# Reading an antibody interface on argininosuccinate lyase 2

The surface this antibody Fv covers on argininosuccinate lyase 2 (argH2) from Mesorhizobium japonicum is a helix bordered by loops and strands. All structures here are computed, and every verdict on binding comes from a prediction, not a measurement.

Target: ATELQRHSIPIPETWLATSIRDVENILAHGTLPVVVKPVSGSGSSGVRLCDSAAAAIAGFNSAKSVLQDQVDLPSPDILIQQYVEGKEYSAEIIAYDGKLHCLGILAKHKGPPPCFVEVGHDFPAPLLEPSLQELASFASGAVSALGLEFGPAHVEFVITESGPVIIEVNPRLAGGMIPVMLSHALGTSILDMVIRLYA

Starting design: VH: QITLKESGPTLVKPTQTLTLTCTVSGFSLGSTGMHWIRQPPGKALEWLGVIWSNGHTYYNAAFMSRLTITKDNSKNQVVLTMNNMDPVDTATYYCARKQWLVGYFDYWGQGTLVTVSS VL: DIQMTQSPSSLSASVGDRVTITCKASQDIRNYVAWYQQKPGKAPKLLIYDASRLETGVPDRFSGSGYGTDFTFTISSLQPEDIATYFCQQYYNLPFTFGQGTKLEIK

Predicted structure:
């Protein structure tokens, strides 16, 4: 997040909360609505849109419960993030030999608020080629700003009325069925490509 | 409050290199692509190329051998360079921006007429 | 490259007339067409997008239709301030391309 800000790449305001007092302090500045989510987790587990202090406290407790189900994780941090409204997409990028290769842009489908349960992905996103190039350029710019020189990256971002906002950049393959979907659609094994990069 | 303004020479001699600067305000070049479009007098608009937010470029094949688009995000500037100018390159040159995920241009600079003659 | 062939190249009409301008694309571009008005010495102004949708603030005498390869732009009742050159643009794929333009004059 800090490195993205140095490169003037839009990100939503994000805070770490370890207690209900942290949640109350963050909300005292009128930052609603917020998304409350566990620091680590898959899919939409423990993620909640909160439009009141009571909802945010309930979301904090729920997200903390998700983290505490993980064995040997004694420091369950919760992310509180400014809600950013817009269409959500992801990009699968491979960095190699000083170059960034966007393997594809996916459109994410989410269930209704407040939980936004992930219900599916479309690959390729139902966009025309100029729009796909535009999104690929944005996502690649974020990865480049973070200095990733080798390996896979999974970028999550939202296109708002005022422009794109990066939600998350992970230096790993996407989770779930995304690598399988991409391998099928591209006619080659994404995992095999990644293994060859590290061989 | 979004603005775009083209600046540079209005007269260029044949074979010389044209350099035009588009200065922007009200948005970040790190998050938006910028396009160059020209219009010869009395003729159709011609899309020249784009510089994407990450600095990658895509040029119209008709111009790609002579065209370079660069930018400096900290100065809010996008620069068009076109080599080996010819009288047929006489045109009004525009920089333009579009909203994300659409293909039509909602913000245009005023344009600058560049005349190529001896 | 996708070619946009616009007709007619010029048109004279009287105030109050219905004016029709067409663009034909060299391939199927679905509804990814915009129409612009350009007055002398000015940058183009967007009127219609997605073939038929009116841009905010544009008078409802302007309209567009079409899908695939054949597109039509119409002024239902010509006004004196509509003297301009009108262009179509495709945005189905890069490079973006424009019609040759139609210069509209009042008789």
């Amino acid at each position: 997040a800090t490195e993205l800000q140095r490169h003037s790449i839009p990100i939503p305001e994000t805070w770490l909360a370890t207690s209900i007092r942290d949640v109350e302090n963050i909300l005292a500045h009128g930052t609603l609505p917020v998304v409350v989510k566990p620091v680590s987790g898959s899919g939409s587990s423990g993620v909640r849109l909160c439009d009141s202090a009571a909802a945010a406290i309930a979301g904090f407790n729920s997200a903390k419960s998700v983290l505490q189900d993980q064995v040997d994780l004694p420091s369950p941090d919760i992310l509180i993030q400014q809600y950013v409204e817009g269409k959500e997409y992801s990009a699968e990028i491979i960095a190699y030999d000083g170059k960034l290769h966007c393997l594809g842009i996916l459109a994410k489908h989410k269930g209704p608020p407040p939980c936004f349960v992930e219900v599916g992905h479309d690959f390729p996103a139902p966009l025309l080629e100029p729009s796909l190039q535009e999104l690929a350029s944005f996502a690649s710019g974020a990865v480049s700003a973070l200095g990733l020189e080798f390996g896979p990256a999974h970028v999550e971002f939202v296109i708002t009325e005022s422009g794109p906002v990066i939600i998350e950049v992970n230096p790993r393959l996407a989770g779930g069925m995304i690598p399988v979907m991409l391998s099928h659609a591209l006619g080659t094994s994404i995992l095999d490509m990644v293994i060859r990069l590290y061989a | 409050q979004i603005t775009l303004k083209e600046s540079g020479p209005t007269l260029v001699k044949p074979t010389q290199t044209l350099t035009l600067t588009c200065t922007v305000s009200g948005f970040s070049l790190g998050s938006t692509g910028m396009h160059w479009i020209r219009q010869p007098p009395g003729k159709a608009l011609e899309w020249l190329g784009v510089i994407w937010s990450n600095g990658h470029t895509y040029y119209n094949a008709a111009f790609m051998s002579r065209l370079t688009i660069t930018k400096d995000n900290s100065k809010n500037q996008v620069v068009l360079t076109m080599n080996n100018m010819d009288p047929v390159d006489t045109a009004t040159y525009y920089c333009a921006r579009k909203q994300w995920l659409v293909g039509y241009f909602d913000y245009w600079g005023q344009g600058t007429l560049v005349t190529v003659s001896s | 490259d996708i070619q946009m062939t616009q007709s007619p190249s010029s048109l004279s009409a009287s105030v109050g007339d219905r004016v029709t301008i067409t663009c034909k694309a060299s391939q199927d571009i679905r509804n990814y067409v915009a129409w612009y008005q350009q007055k002398p010495g000015k940058a183009p102004k967007l009127l219609i997008y997605d073939a038929s949708r009116l841009e905010t603030g544009v008078p409802d005498r302007f309209s567009g239709s079409g899908y695939g390869t054949d597109f039509t732009f119409t002024i239902s009742s010509l006004q004196p301030e509509d003297i301009a050159t009108y262009f179509c643009q495709q945005y189905y794929n890069l490079p973006f391309t424009f019609g040759q333009g139609t210069k509209l004059e009042i008789k």

Binder residues are marked HC (heavy chain) or LC (light chain), and unmarked residues are the target's. Numbering is sequential along each chain.

## Around Pro130 and Gln133

Q: Is LC F96S predicted to strengthen or weaken binding?

A: It is predicted to weaken it. LC Phe96, in CDR-L3, rests against Pro130 of the helix, while the serine candidate cannot be placed reliably. A small polar side chain probably covers the proline's nonpolar ring poorly.

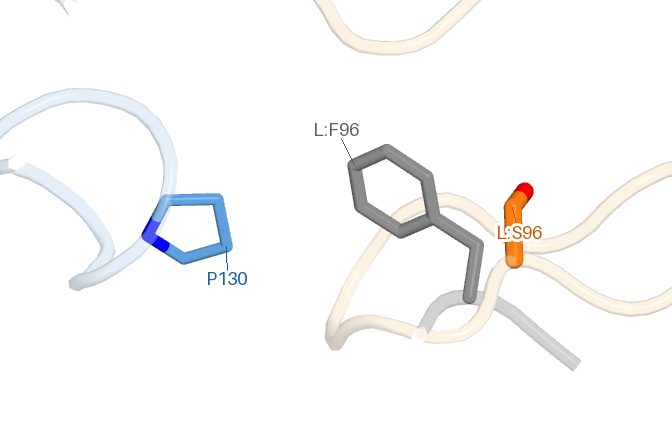
LC F96S is shown beside Pro130, with the old side chain gray, the new one orange and the target blue. These views use one predicted model apiece and draw its polar contacts as dashes; the discussion ignores those that don't recur across predictions.

Q: Which is modelled to bind more tightly, HC Y58T or the starting design?

A: Neither, so the start stays. HC Tyr58, in CDR-H2, only grazes Gln133, which may explain why its ring is dispensable, although the threonine's position is uncertain.

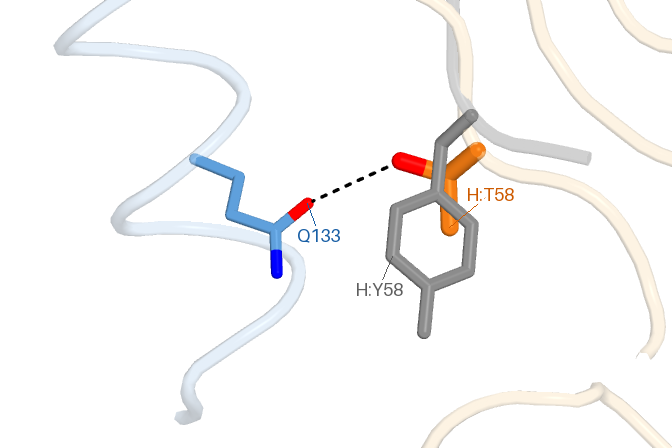
HC Y58T is shown beside Gln133.

Q: Does predicted binding rise after LC F96Y?

A: Yes, slightly, and this candidate becomes the best design so far. Tyrosine lies against Pro130 as phenylalanine does, preserving the aromatic cover. No new contact accounts for the small gain.

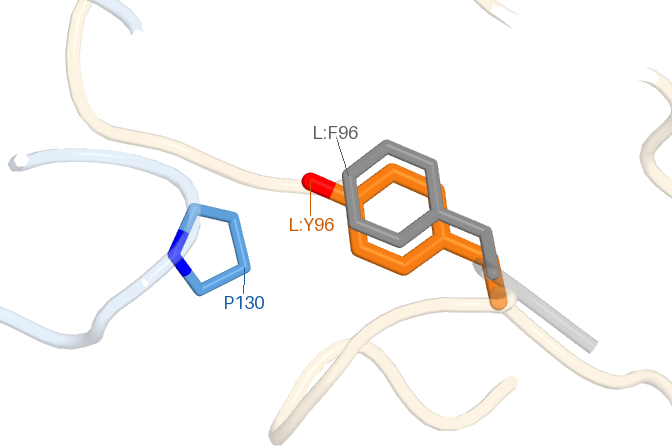
LC F96Y is shown beside Pro130.

## CDR-H3 and the surroundings of Glu134

Q: Imagine the best design so far with HC Q99K/L101E. How would its affinity compare?

A: Predicted affinity is far lower. In CDR-H3, HC Gln99 merely brushes Glu134, but HC Leu101 nestles among Tyr89, Leu127, Leu135 and Ile159, with its backbone hydrogen-bonded to Ser131 and Glu134. The candidate has no dependable bound model. Burying a charge in that hydrophobic patch is a likely cost, though the two replacements are not separated.

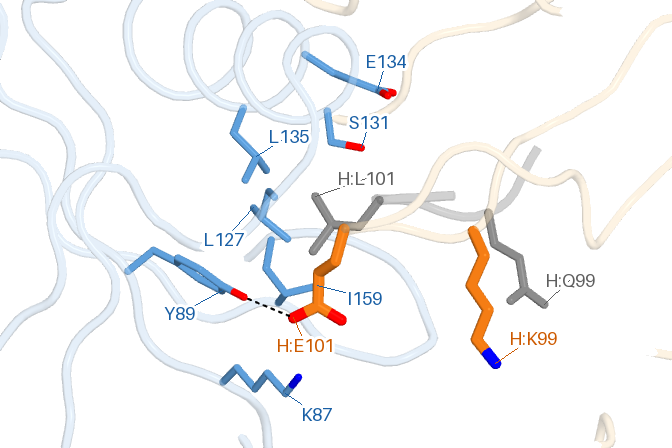
HC Q99K/L101E is shown with target residues including Tyr89, Leu127, Glu134, Leu135 and Ile159.

Q: Would HC H56L/W100N make this a weaker or a stronger binder?

A: Much weaker, by prediction. HC His56, in CDR-H2, has no lasting partner, whereas HC Trp100, in CDR-H3, spans Glu134, Leu135, Phe138, Ile159 and Pro164. Neither new side chain can be located with confidence. Small, polar asparagine presumably cannot replace that broad ring, but the leucine may also contribute.

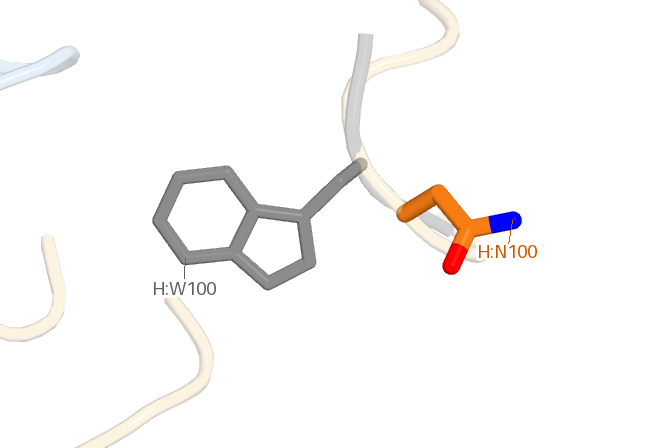
HC W100N is shown with the old binder laid onto the new pose and no target residue close enough to draw.

Q: Is there any reason for concern about HC K98M?

A: Yes, binding is predicted to worsen greatly. HC Lys98, in CDR-H3, forms a salt bridge with Glu134. Methionine has similar reach but no charge, and its candidate finds no convincing fit. This single replacement suggests that the charge pair is central.

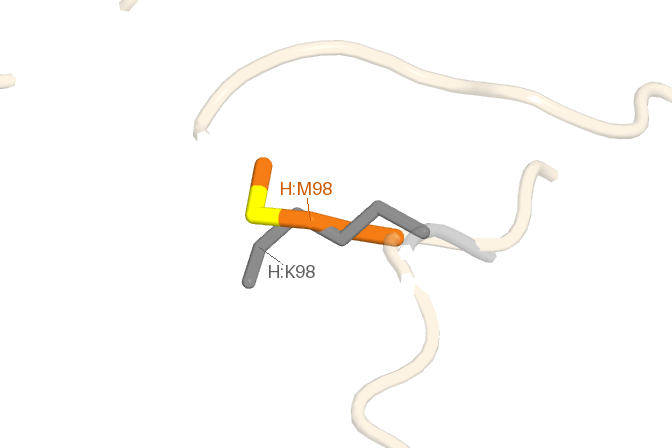
HC K98M is shown with the old binder laid onto the new pose and no target residue close enough to draw.

Q: Is HC H56N/Q99R expected to strengthen or weaken binding?

A: Neither. Predicted binding stays about the same, and the pair is not kept. HC position 56 remains unengaged, and HC Arg99 gives up the glutamine's faint touch on Glu134. In CDR-H1, HC Ser28 gains contact with Ser8 and HC Ser31 with Pro164, without net benefit. Tolerance of arginine here hints that HC L101E causes most of the loss in HC Q99K/L101E.

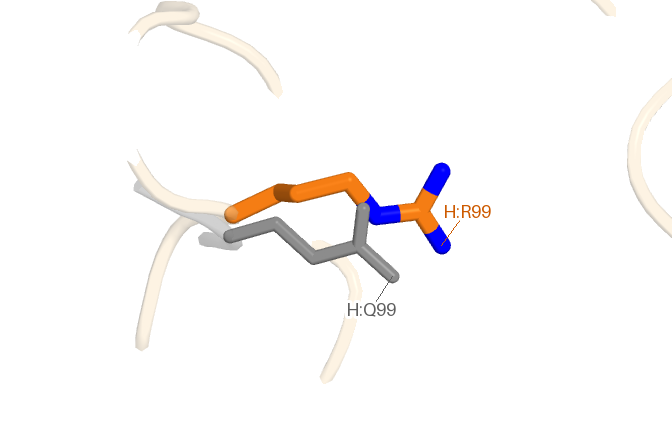
HC Q99R is shown with no target residue close enough to draw.

## The flanks at Pro130 and Ser162

Q: Which should bind more tightly, LC Y96W or the best design so far?

A: The prediction favors the best design so far. LC Tyr96 sits on Pro130, while the tryptophan's placement is unresolved. Since serine also fares poorly, this site seems to suit a single aromatic ring, with tryptophan perhaps too bulky.

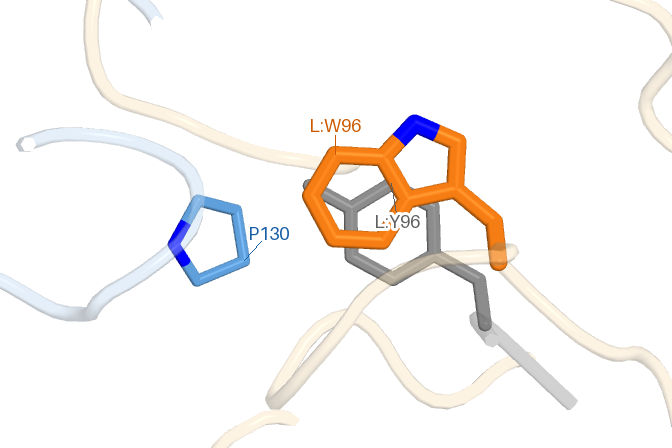
LC Y96W is shown beside Pro130.

Q: Does computed binding rise after HC T32Y/H56S?

A: Yes, and this candidate becomes the best design so far. HC Thr32, in CDR-H1, makes no consistent contact, but the longer tyrosine reaches a target loop, lying against Gly163 and hydrogen-bonding to the Ser162 backbone. Glycine's lack of a side chain plausibly lets the ring come close. HC Ser56 just skims Ser137. Elsewhere, HC Ser31 gains contact with Pro164 and HC Leu101 loses Leu127. The contacts point toward the tyrosine, but the gain belongs to the pair.

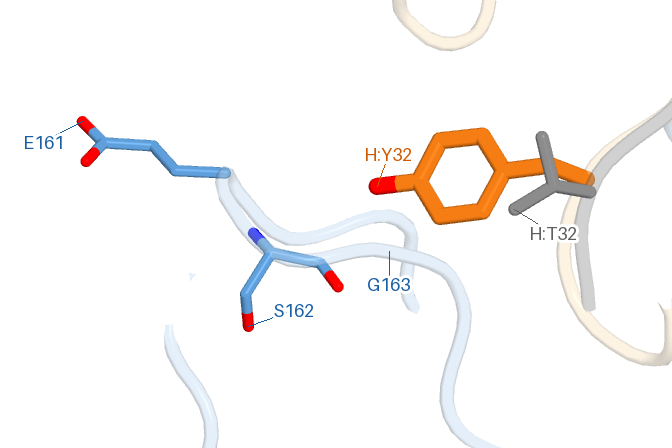
HC T32Y is shown with Glu161, Ser162 and Gly163.

Q: Suppose this design now receives HC Y32M/S56H. How would its affinity compare?

A: Predicted affinity is far lower. Methionine, lacking both ring and hydroxyl, hardly reaches Ser162 and Gly163. HC Trp52 also loses its hold on Gln133, and HC Ser31 leaves Pro164.

Several contacts do appear: HC His56 touches and hydrogen-bonds to Ser137, HC Ser31 bonds to the Ser162 backbone, and HC Asn54 bonds to the Ser137 backbone and meets Gly141. Apparently these cannot offset the losses, though neither replacement is tested alone.

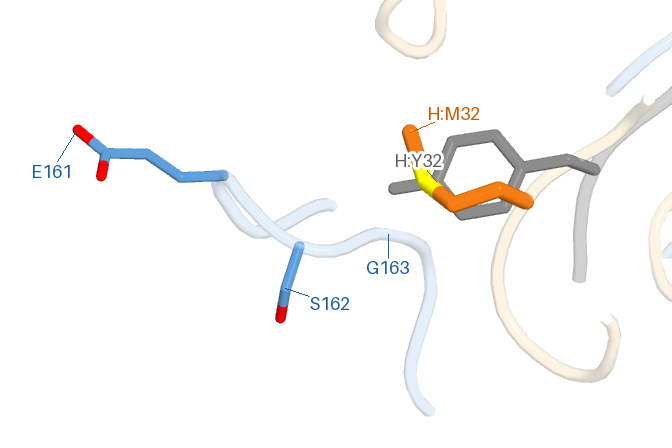
HC Y32M is shown with Glu161, Ser162 and Gly163.

## CDR-H2 at Ser137

Q: Would HC N54A make this a weaker or a stronger binder?

A: It is predicted to be equivalent and is not kept. Alanine loses the asparagine's side-chain hydrogen bond to Ser137 but retains the backbone bond and the packing. Hydrogen bonding to Ser137 also shifts from HC Ser53 to HC Ser56, and HC Tyr58 settles against Gln133. The amide therefore looks dispensable.

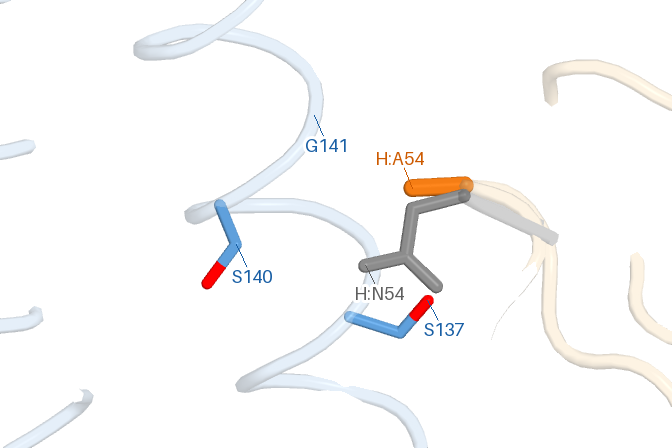
HC N54A is shown with Ser137, Ser140 and Gly141.

Q: Is there any reason for concern about HC N54G?

A: No, it is predicted to enhance binding, and it joins the best design so far. Glycine keeps only the backbone hydrogen bond to Ser137, and HC Ser56 again takes over from HC Ser53. Alanine produces that same exchange, so the contacts do not explain the gain. Glycine may let the loop turn with less strain.

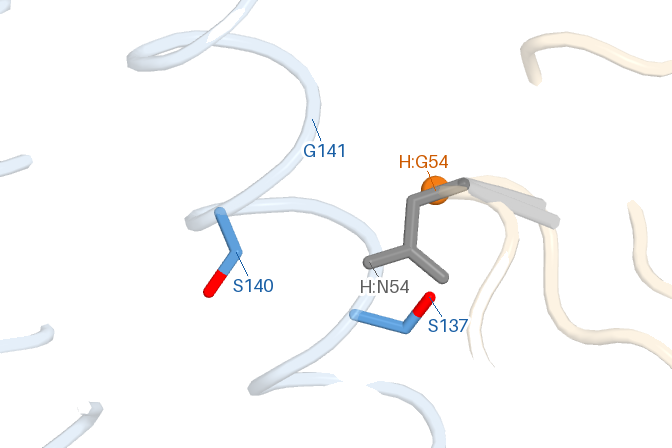
HC N54G is shown with Ser137, Ser140 and Gly141.

## Beside Leu128 and along the helix

Q: Is LC Y91E predicted to strengthen or weaken binding?

A: It is predicted to weaken it sharply. LC Tyr91, in CDR-L3, makes only glancing contact with Leu128, too little to explain the drop, and the glutamate candidate yields no trustworthy arrangement. The ring may support neighboring loops, or a negative charge may be unwelcome near this acidic helix.

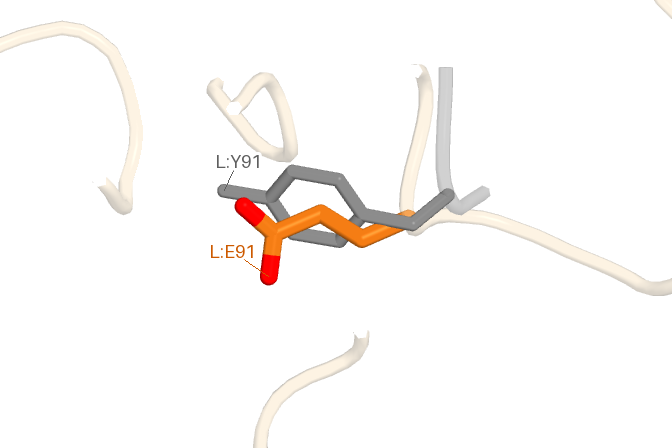
LC Y91E is shown with no target residue close enough to draw.

Q: Which is modelled to bind more tightly, HC W52M or the best design so far?

A: The model favors the best design so far. In CDR-H2, methionine still covers Gln133, Glu134 and Ser137 but lacks tryptophan's hydrogen bond to Gln133. HC Leu101 loses its backbone bonds to Ser131 and Glu134, although it regains Leu127 and HC Tyr32 leans on Ser162. The rigid indole may help seat the other loops on the helix.

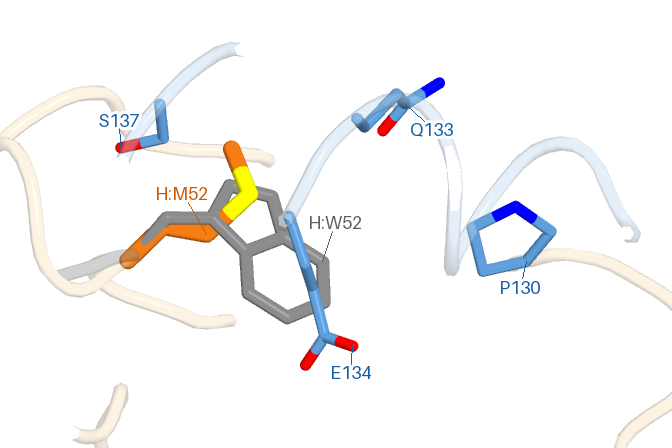
HC W52M is shown with Pro130, Gln133, Glu134 and Ser137.

## The whole interface

The best design overall carries HC T32Y/N54G/H56S and LC F96Y. It is predicted to bind far better than the start, with moderate confidence in its modelled interface.

Final design: VH: QITLKESGPTLVKPTQTLTLTCTVSGFSLGSYGMHWIRQPPGKALEWLGVIWSGGSTYYNAAFMSRLTITKDNSKNQVVLTMNNMDPVDTATYYCARKQWLVGYFDYWGQGTLVTVSS VL: DIQMTQSPSSLSASVGDRVTITCKASQDIRNYVAWYQQKPGKAPKLLIYDASRLETGVPDRFSGSGYGTDFTFTISSLQPEDIATYFCQQYYNLPYTFGQGTKLEIK

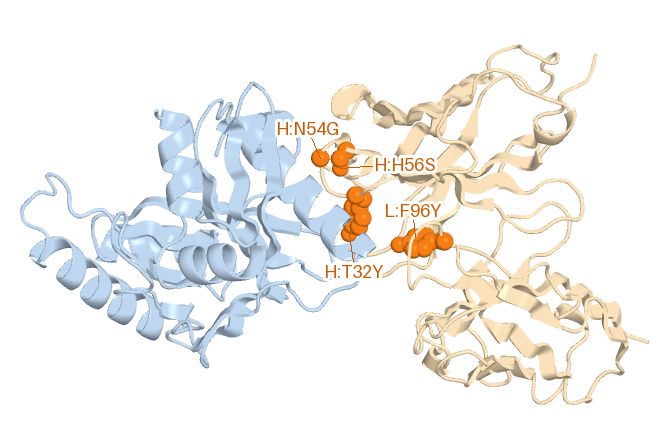
The final complex is shown with the target pale blue, the binder pale orange and side chains that differ from the start as orange spheres.

The predictions favor a CDR-H3 that combines charge with hydrophobic bulk: HC Lys98 pairs with Glu134, while HC Trp100 and HC Leu101 cover the patch around Leu135 and Ile159. Around this core they favor aromatic rings, with HC Trp52 on the helix, HC Tyr32 at Ser162 and Gly163, and LC Tyr96 on Pro130. LC Tyr32 and LC Tyr92 on Leu128, and LC Leu94 on Pro130, add contacts but go untested. Near Ser137, the preference is for glycine at HC 54, accompanied by serine at HC 56.

The same predictions argue against removing the charge at HC 98, using serine or tryptophan at LC 96, or placing methionine at HC 52 or glutamate at LC 91. Less directly, paired replacements warn against polar side chains at HC 100 and HC 101, and against methionine at HC 32.